The target was a colicin immunity protein: MADYNSFVLEAIKIIFADNNKEFIKEICEPLINILCIEEYYSATGIYNYDDADEQTELLKNALRDYKMAH

The starting nanobody, numbered sequentially along its chain, was: DVQLVESGGGLVQPGGSLRLSCAASGFTDSILAMGWFRQAPGKEREFIGAIIVSVGSTYYAVSEKGRFTISRDNSKNTLYLQMNSLRPEDTAVYYCAANQVWYDGGEPNSKVYWGQGTLVTVSS

The predicted pose of the binder on its target:
Amino acid sequence: MADYNSFVLEAIKIIFADNNKEFIKEICEPLINILCIEEYYSATGIYNYDDADEQTELLKNALRDYKMAH
Amino acid sequence: DVQLVESGGGLVQPGGSLRLSCAASGFTDSILAMGWFRQAPGKEREFIGAIIVSVGSTYYAVSEKGRFTISRDNSKNTLYLQMNSLRPEDTAVYYCAANQVWYDGGEPNSKVYWGQGTLVTVSS
């Protein structure tokens, strides 16, 4: 589960380095939602593909915007 | 008062092990994440790894190569860093950090807290 993609690790580093409210909302919320979806799948065998795809795209876009602004 | 207090640092021989602790107190809202960093003399602060508190998942910087393990005791609100197979290159001040997130009128707010650090020296 953990560390299977580099964008999750990148997001974690940002939440320790940057207090910008927009990046925290755009990065922290989809990150936590992705991790909750994965934990629910691990516990139950049920994977919500639509929610996971949505949150993954939100996180990827937020990381791209962060890199372009910094 | 919000505090992070590291302990467990000291002098150890190459190949040895140390377990660092970080006691967190005074937090009124949920901690989102806790992590370990280190800074060797003349170098930039380096991320080691973190735990996401709500999920319990841990993440490590690629460079640590599996020698370090992060864990957390929920009952004591304490973060641990188990360091094995220590090398002189691991000599640094080790810092604990916590990210706290809260909402005010629907807006997210964040604050990062840092401990004062604990020195680890790996030398013969």
């Amino acid at each position: 589960m953990a560390d299977y993609n580099s964008f999750v690790l990148e997001a974690i580093k940002i939440i320790f380095a940057d207090n910008n409210k927009e990046f925290i909302k755009e990065i922290c919320e989809p990150l936590i939602n992705i991790l909750c979806i994965e934990e629910y799948y691990s516990a139950t065998g049920i994977y919500n593909y639509d929610d996971a795809d949505e949150q993954t795209e939100l996180l990827k876009n937020a990381l791209r915007d962060y890199k372009m602004a910094h | 008062d919000v505090q992070l207090v590291e302990s467990g640092g000291g002098l150890v021989q190459p190949g040895g092990s140390l377990r660092l602790s970080c006691a967190a107190s005074g937090f009124t809202d949920s901690i989102l994440a806790m992590g370990w960093f280190r800074q060797a003399p003349g170098k930039e602060r380096e991320f080691i790894g973190a735990i996401i508190v709500s999920v319990g998942s841990t993440y490590y910087a690629v460079s640590e190569k599996g020698r370090f393990t992060i864990s957390r005791d929920n009952s004591k609100n304490t973060l641990y860093l188990q360091m094995n197979s220590l090398r002189p290159e691991d000599t640094a001040v080790y810092y604990c950090a916590a990210n706290q997130v809260w909402y005010d009128g629907g807006e997210p707010n964040s604050k990062v807290y840092w401990g004062q650090g604990t020195l680890v020296t790996v030398s013969s």

All structures and binding outcomes here were predicted, and none was measured.

The first variant, T58Y/Y59N/A97R, scored below the starting design, which remained the template. Originally, Tyr59 in the binder's CDR2 lay against target Val8, Ile12 and Leu35, Ala97 in CDR3 met target Phe16, and Thr58 had no stable partner. The variant could not be placed reliably, so its contacts were unknown. Losing an aromatic ring and putting a charge near Phe16 were both plausible costs.

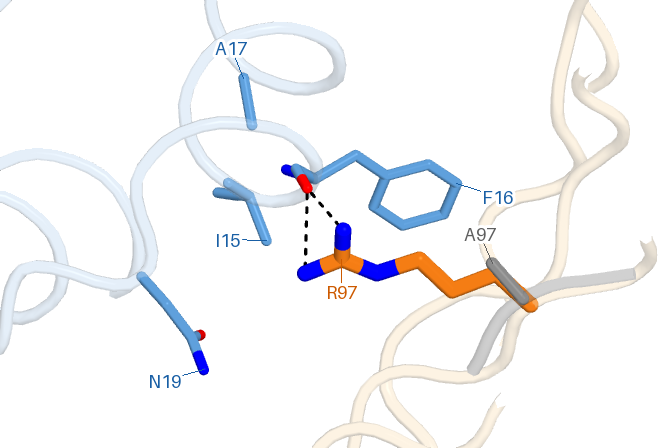
A97R beside target Ile15, Phe16 and Asn19, with the old side chain gray, the new one orange and target residues blue. These views use one predicted model apiece and draw its polar contacts as dashes; the text goes by what most predictions agree on, which may be fewer bonds.

With N109E/K111E in CDR3, predicted binding improved, and this became the template. Glu109 only grazed target Lys21, to which Asn109 had hydrogen-bonded, and Glu111 found no steady partner where Lys111 had brushed target Asn19. The contacts did not explain the gain, although a more negative loop may have suited the nearby lysine.

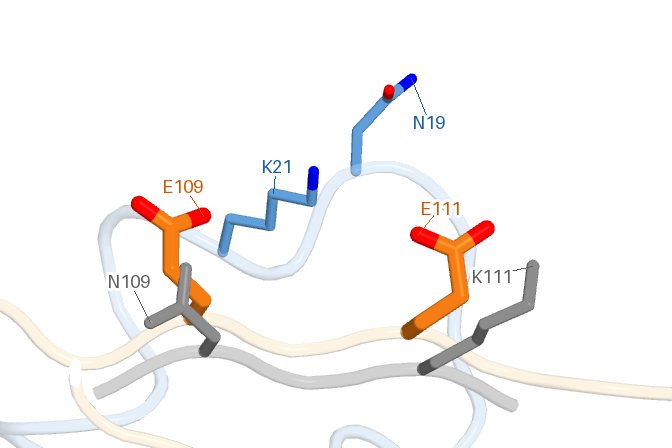
N109E and K111E near target Asn19 and Lys21.

A33I/N99F/S110F improved the modelled interface and was carried forward. In a shifted pose, CDR1 Ile33 reached target Ile12 and Leu35 as well as Phe16. In CDR3, Phe99 gave up a hydrogen bond to the target's Ile15 backbone and covered Ile15, Phe16 and Cys28. Phe110 lay along target Lys21, Ile24, Lys25 and Cys28, replacing serine's hydrogen bond to Asn20 with a backbone bond to Lys21. Larger nonpolar side chains apparently suited these helices, though none could be credited alone.

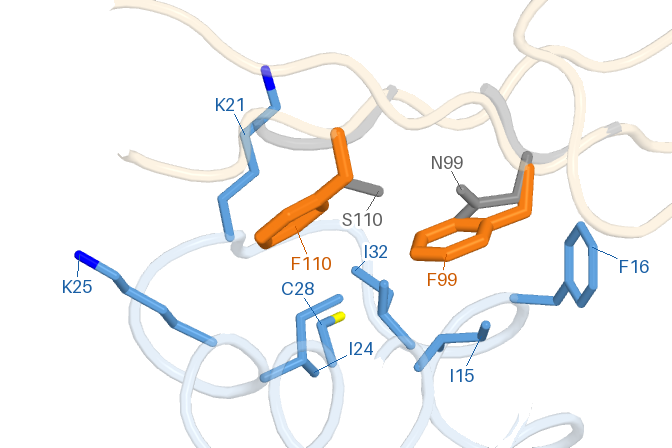
S110F and N99F among target Ile15, Phe16, Lys21, Ile24 and Cys28, with the old binder superposed on the new pose.

F99L/E111Y scored below the new template. Leu99 kept phenylalanine's partners, but binder Glu111 had by now formed a salt bridge with target Lys21, which tyrosine merely skimmed. Losing that charge pair was a likely cost, though the smaller leucine and lost CDR1 and CDR2 contacts may have contributed.

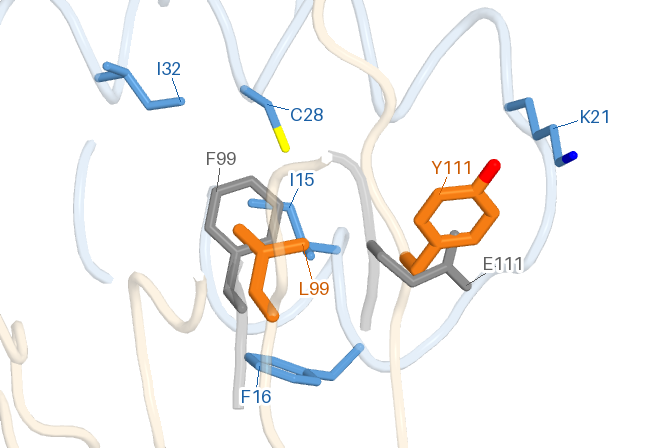
F99L and E111Y with target Ile15, Phe16, Lys21 and Cys28.

Predicted binding was sharply reduced by Y59A/Y103F/F110H. Of tyrosine's target partners Val8, Leu9 and Ile12, Ala59 retained only Leu9. His110 left the target's Lys21-to-Cys28 stretch and scarcely reached Ile32. CDR3 Phe103 picked up target Cys36, apparently poor compensation for the packing lost at the other aromatic positions.

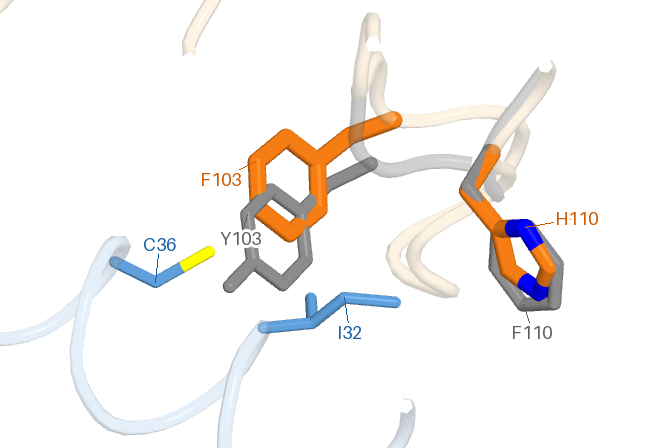
F110H and Y103F near target Ile32 and Cys36, with the old binder overlaid on the new pose.

The modelled interface deteriorated with I52Y/F99M. CDR2 Tyr52 stayed against target Leu35 and added a hydrogen bond to its backbone, while Met99 kept the ring's partners and also reached target Ile32. Only binder Phe110's contact with target Lys25 disappeared, so the contacts explained little. Flexible methionine may have fitted less well than a rigid ring.

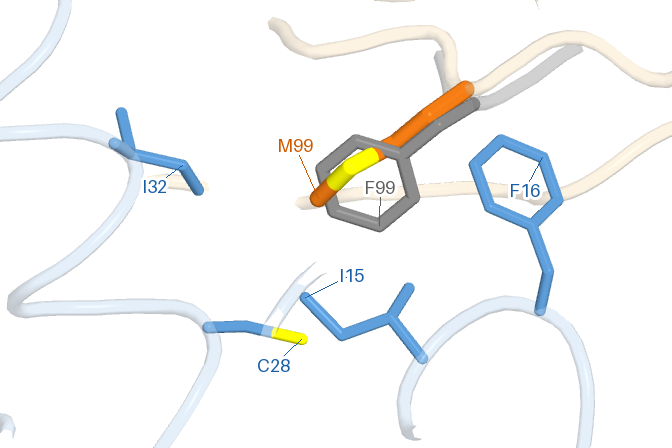
F99M against target Ile15, Phe16, Cys28 and Ile32.

I52P/S54G/A98S was predicted to be harmful. Pro52 still met target Leu35, and CDR3 position 98 remained at the fringe of target Phe16. Gly54, however, largely lost serine's contact with target Glu39, and binder Tyr59 came away from target Leu9. Proline and glycine both alter backbone preferences and may have unsettled CDR2.

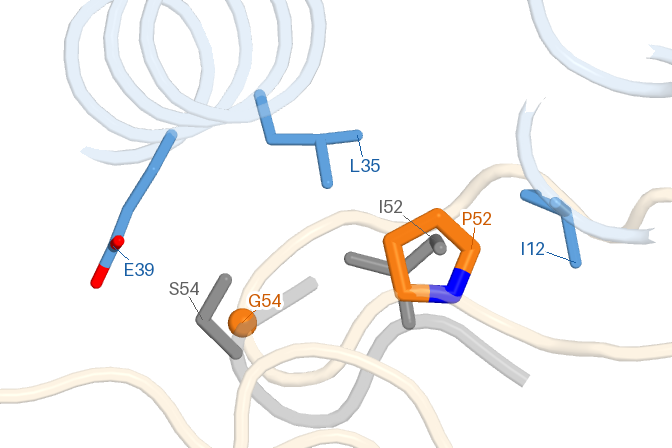
I52P and S54G beside target Ile12, Leu35 and Glu39.

Y59N/F99R scored far below the template. The pose moved, and Asn59 held only target Ile12. Arg99 hydrogen-bonded to the target backbone at Ile15 and Asp18 but abandoned Phe16 and Cys28, while binder Leu32 and Ile33 lost target Leu35. The new polar bonds seemed unable to replace the hydrophobic cover the rings had supplied.

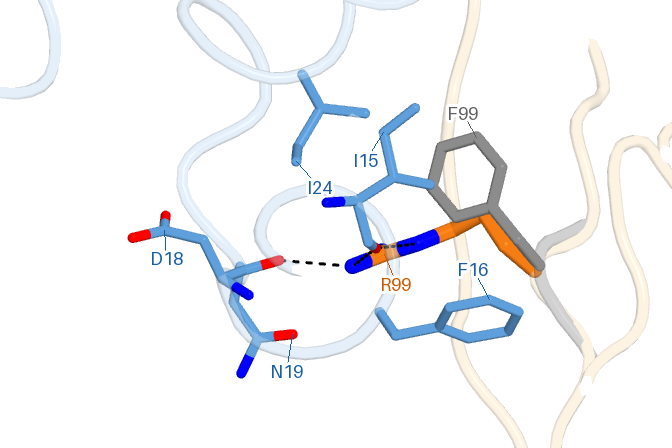
F99R near target Ile15, Phe16 and Asp18, with the old binder aligned to the new pose.

V55T/E107L scored above the template and replaced it. CDR2 Thr55 touched target Glu38 in addition to valine's partner Glu39, bringing a hydroxyl to an acidic patch. CDR3 Leu107 made no lasting contact, but the glutamate it replaced had sat close to target Glu29. Relief of that repulsion, the better polar match at 55, or both could account for the gain.

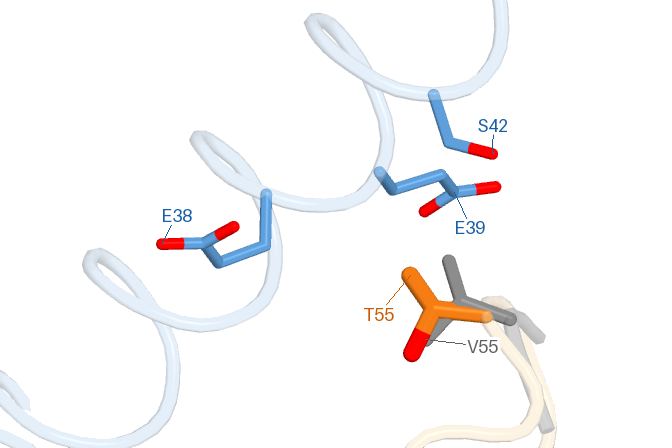
V55T alongside target Glu38, Glu39 and Ser42.

With A50I/F99Y, the modelled interface deteriorated markedly. CDR2 Ile50 pressed against target Ile12, which alanine had hardly reached, while Tyr99 kept target Ile15 and Phe16 but lost Cys28 and Ile32, both contacted by Phe99 in this template. Burying a hydroxyl in nonpolar surroundings is costly and may have mattered here. Crowding by Ile50 was also possible, since binder Phe47 lost its own contact with Ile12.

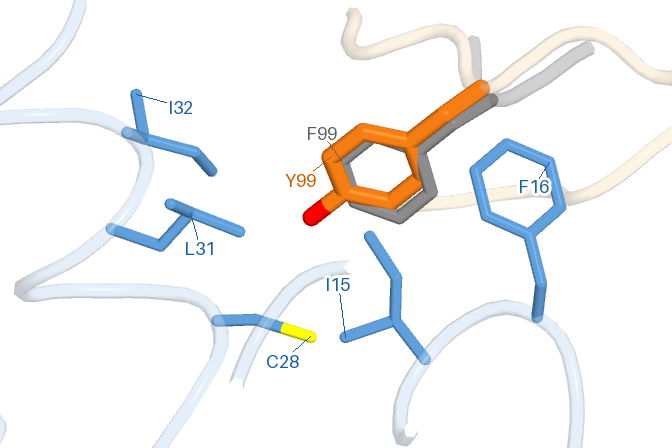
F99Y among target Ile15, Phe16, Cys28, Leu31 and Ile32.

F99T/F110S greatly reduced predicted binding. Thr99 fell short of target Cys28 and Ile32, and Ser110 offered a hydrogen bond to target Lys21 without any of the ring's packing along that helix. Binder Glu111 also lost its salt bridge. Small polar residues probably left too much of the hydrophobic face uncovered.

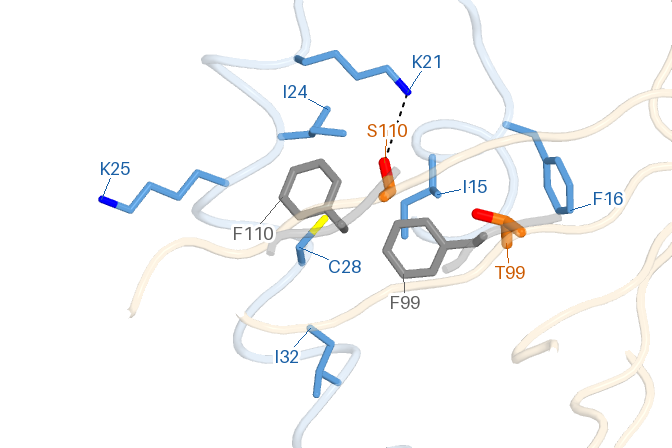
F110S and F99T facing target Ile15, Phe16, Lys21, Ile24, Cys28 and Ile32.

P108L/F110L left predicted binding essentially unchanged, and the template was kept. Leu110 lost the backbone hydrogen bond but still covered target Lys21, Ile24, Lys25 and Cys28. Leu108, replacing a peripheral CDR3 proline, met target Ile32 and made a backbone hydrogen bond to Lys25. Hydrophobic bulk at 110 may therefore have mattered more than aromaticity, unless Leu108 masked a loss.

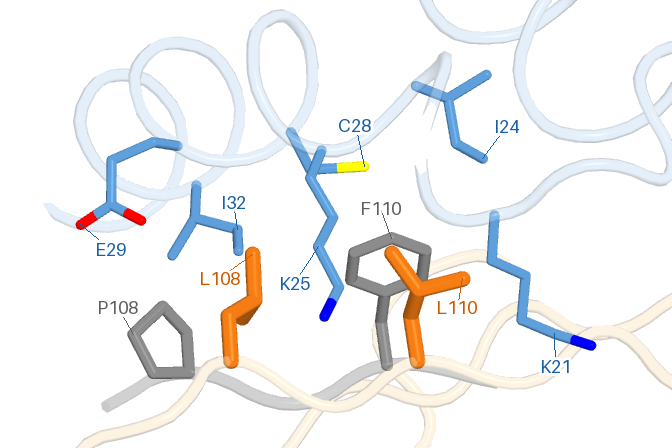
F110L and P108L along target Lys21, Ile24, Lys25, Cys28 and Ile32.

The T55K/Y59Q variant scored below the template. Lys55 traded threonine's close fit against target Glu38 and Glu39 for a salt bridge to Glu38. Gln59 made only glancing contacts where tyrosine had spanned target Asn5, Val8, Leu9 and Ile12, again suggesting that this helix favored a broad ring.

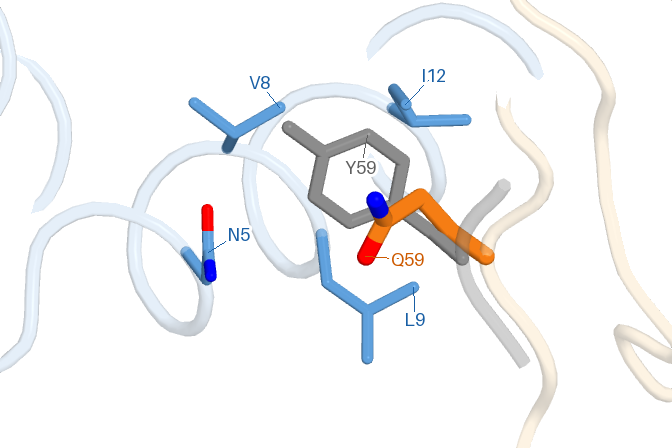
Y59Q opposite target Asn5, Val8, Leu9 and Ile12.

L32I/S54K/V112Y was predicted to be very harmful. The binder's CDR1 Leu32 had rested on target Ile32 and Leu35, whereas its β-branched replacement only brushed Leu35. Lys54 gained a salt bridge to target Glu39, and CDR3 Tyr112 kept target Phe16 while adding Asn19. The lost CDR1 packing, or excess bulk beside Phe16, may have outweighed these additions.

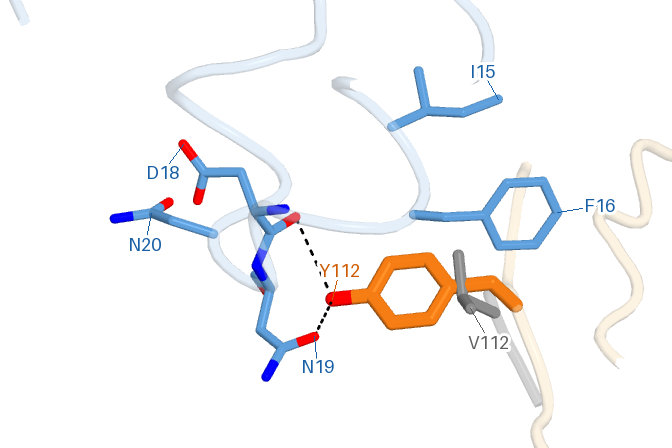
V112Y near target Ile15, Phe16 and Asn19.

A97V/E111D appeared harmless in the prediction, but brought no clear gain and was not retained. Val97 met target Phe16 as alanine had, and Asp111 preserved the salt bridge to target Lys21. Both binder positions seemed to tolerate a modest change in size when their chemistry was conserved.

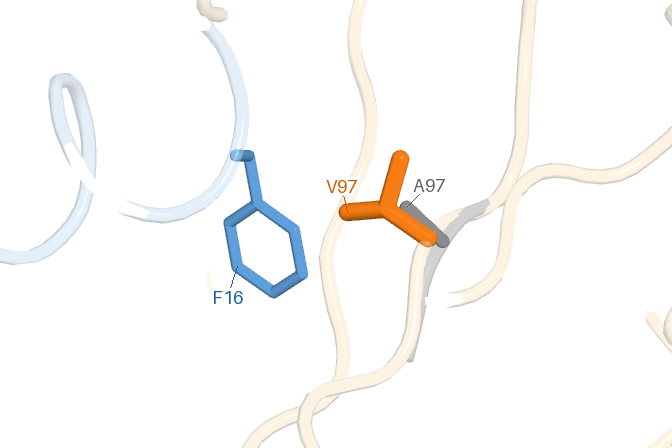
A97V next to target Phe16.

Predicted binding was reduced by T55K/A97V. Val97 stayed against target Phe16, and Lys55 again exchanged threonine's packing for a salt bridge to target Glu38. Because A97V had been tolerated alongside E111D, lysine was the likelier cause, perhaps because a flexible charge pair did not repay the lost fit.

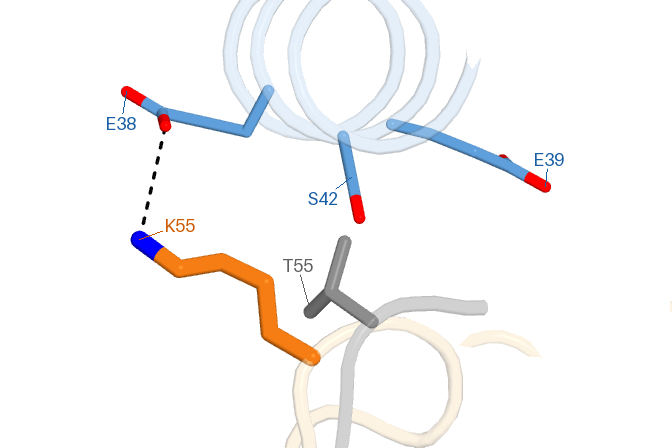
T55K beside target Glu38, Glu39 and Ser42.

The best design carried A33I/V55T/N99F/E107L/N109E/S110F/K111E and scored far above the start, with a confidently predicted interface: DVQLVESGGGLVQPGGSLRLSCAASGFTDSILIMGWFRQAPGKEREFIGAIIVSTGSTYYAVSEKGRFTISRDNSKNTLYLQMNSLRPEDTAVYYCAAFQVWYDGGLPEFEVYWGQGTLVTVSS

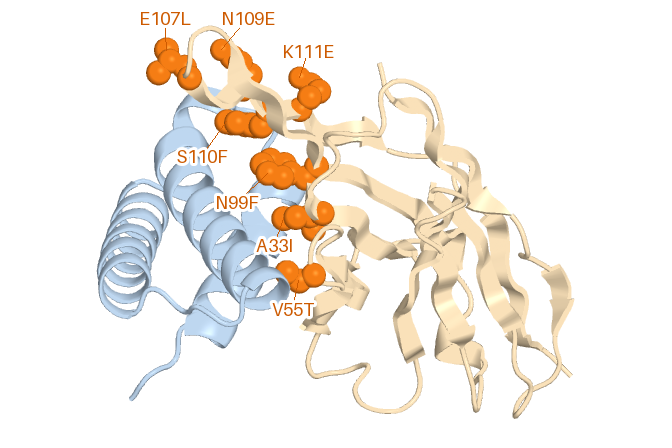
The final complex, with the target pale blue, the binder pale orange and side chains that differ from the start as orange spheres.

Overall, the predictions favored a binder that covered the target's hydrophobic helical face with well-fitted nonpolar side chains. The main binder positions were Phe99, across target Ile15, Phe16, Cys28 and Ile32; Phe110, or possibly leucine, along target Lys21 to Cys28; and Tyr59, supported by framework Phe47, on the helix bearing target Leu9 and Ile12. Binder Leu32, Ile33 and Ile52 covered target Leu35, while Ile33, Phe37, Ala97, Val112 and Trp114 surrounded target Phe16.

At the rim, the predictions favored an acidic residue at 111 facing target Lys21, threonine at 55, and no negative charge at 107 near target Glu29. The changes to avoid, each tested only in combination, were replacing Tyr59 or Phe99, putting a polar residue at 110, and adding lysines to CDR2. Variants that gained a hydrogen bond or salt bridge while giving up close packing generally scored lower.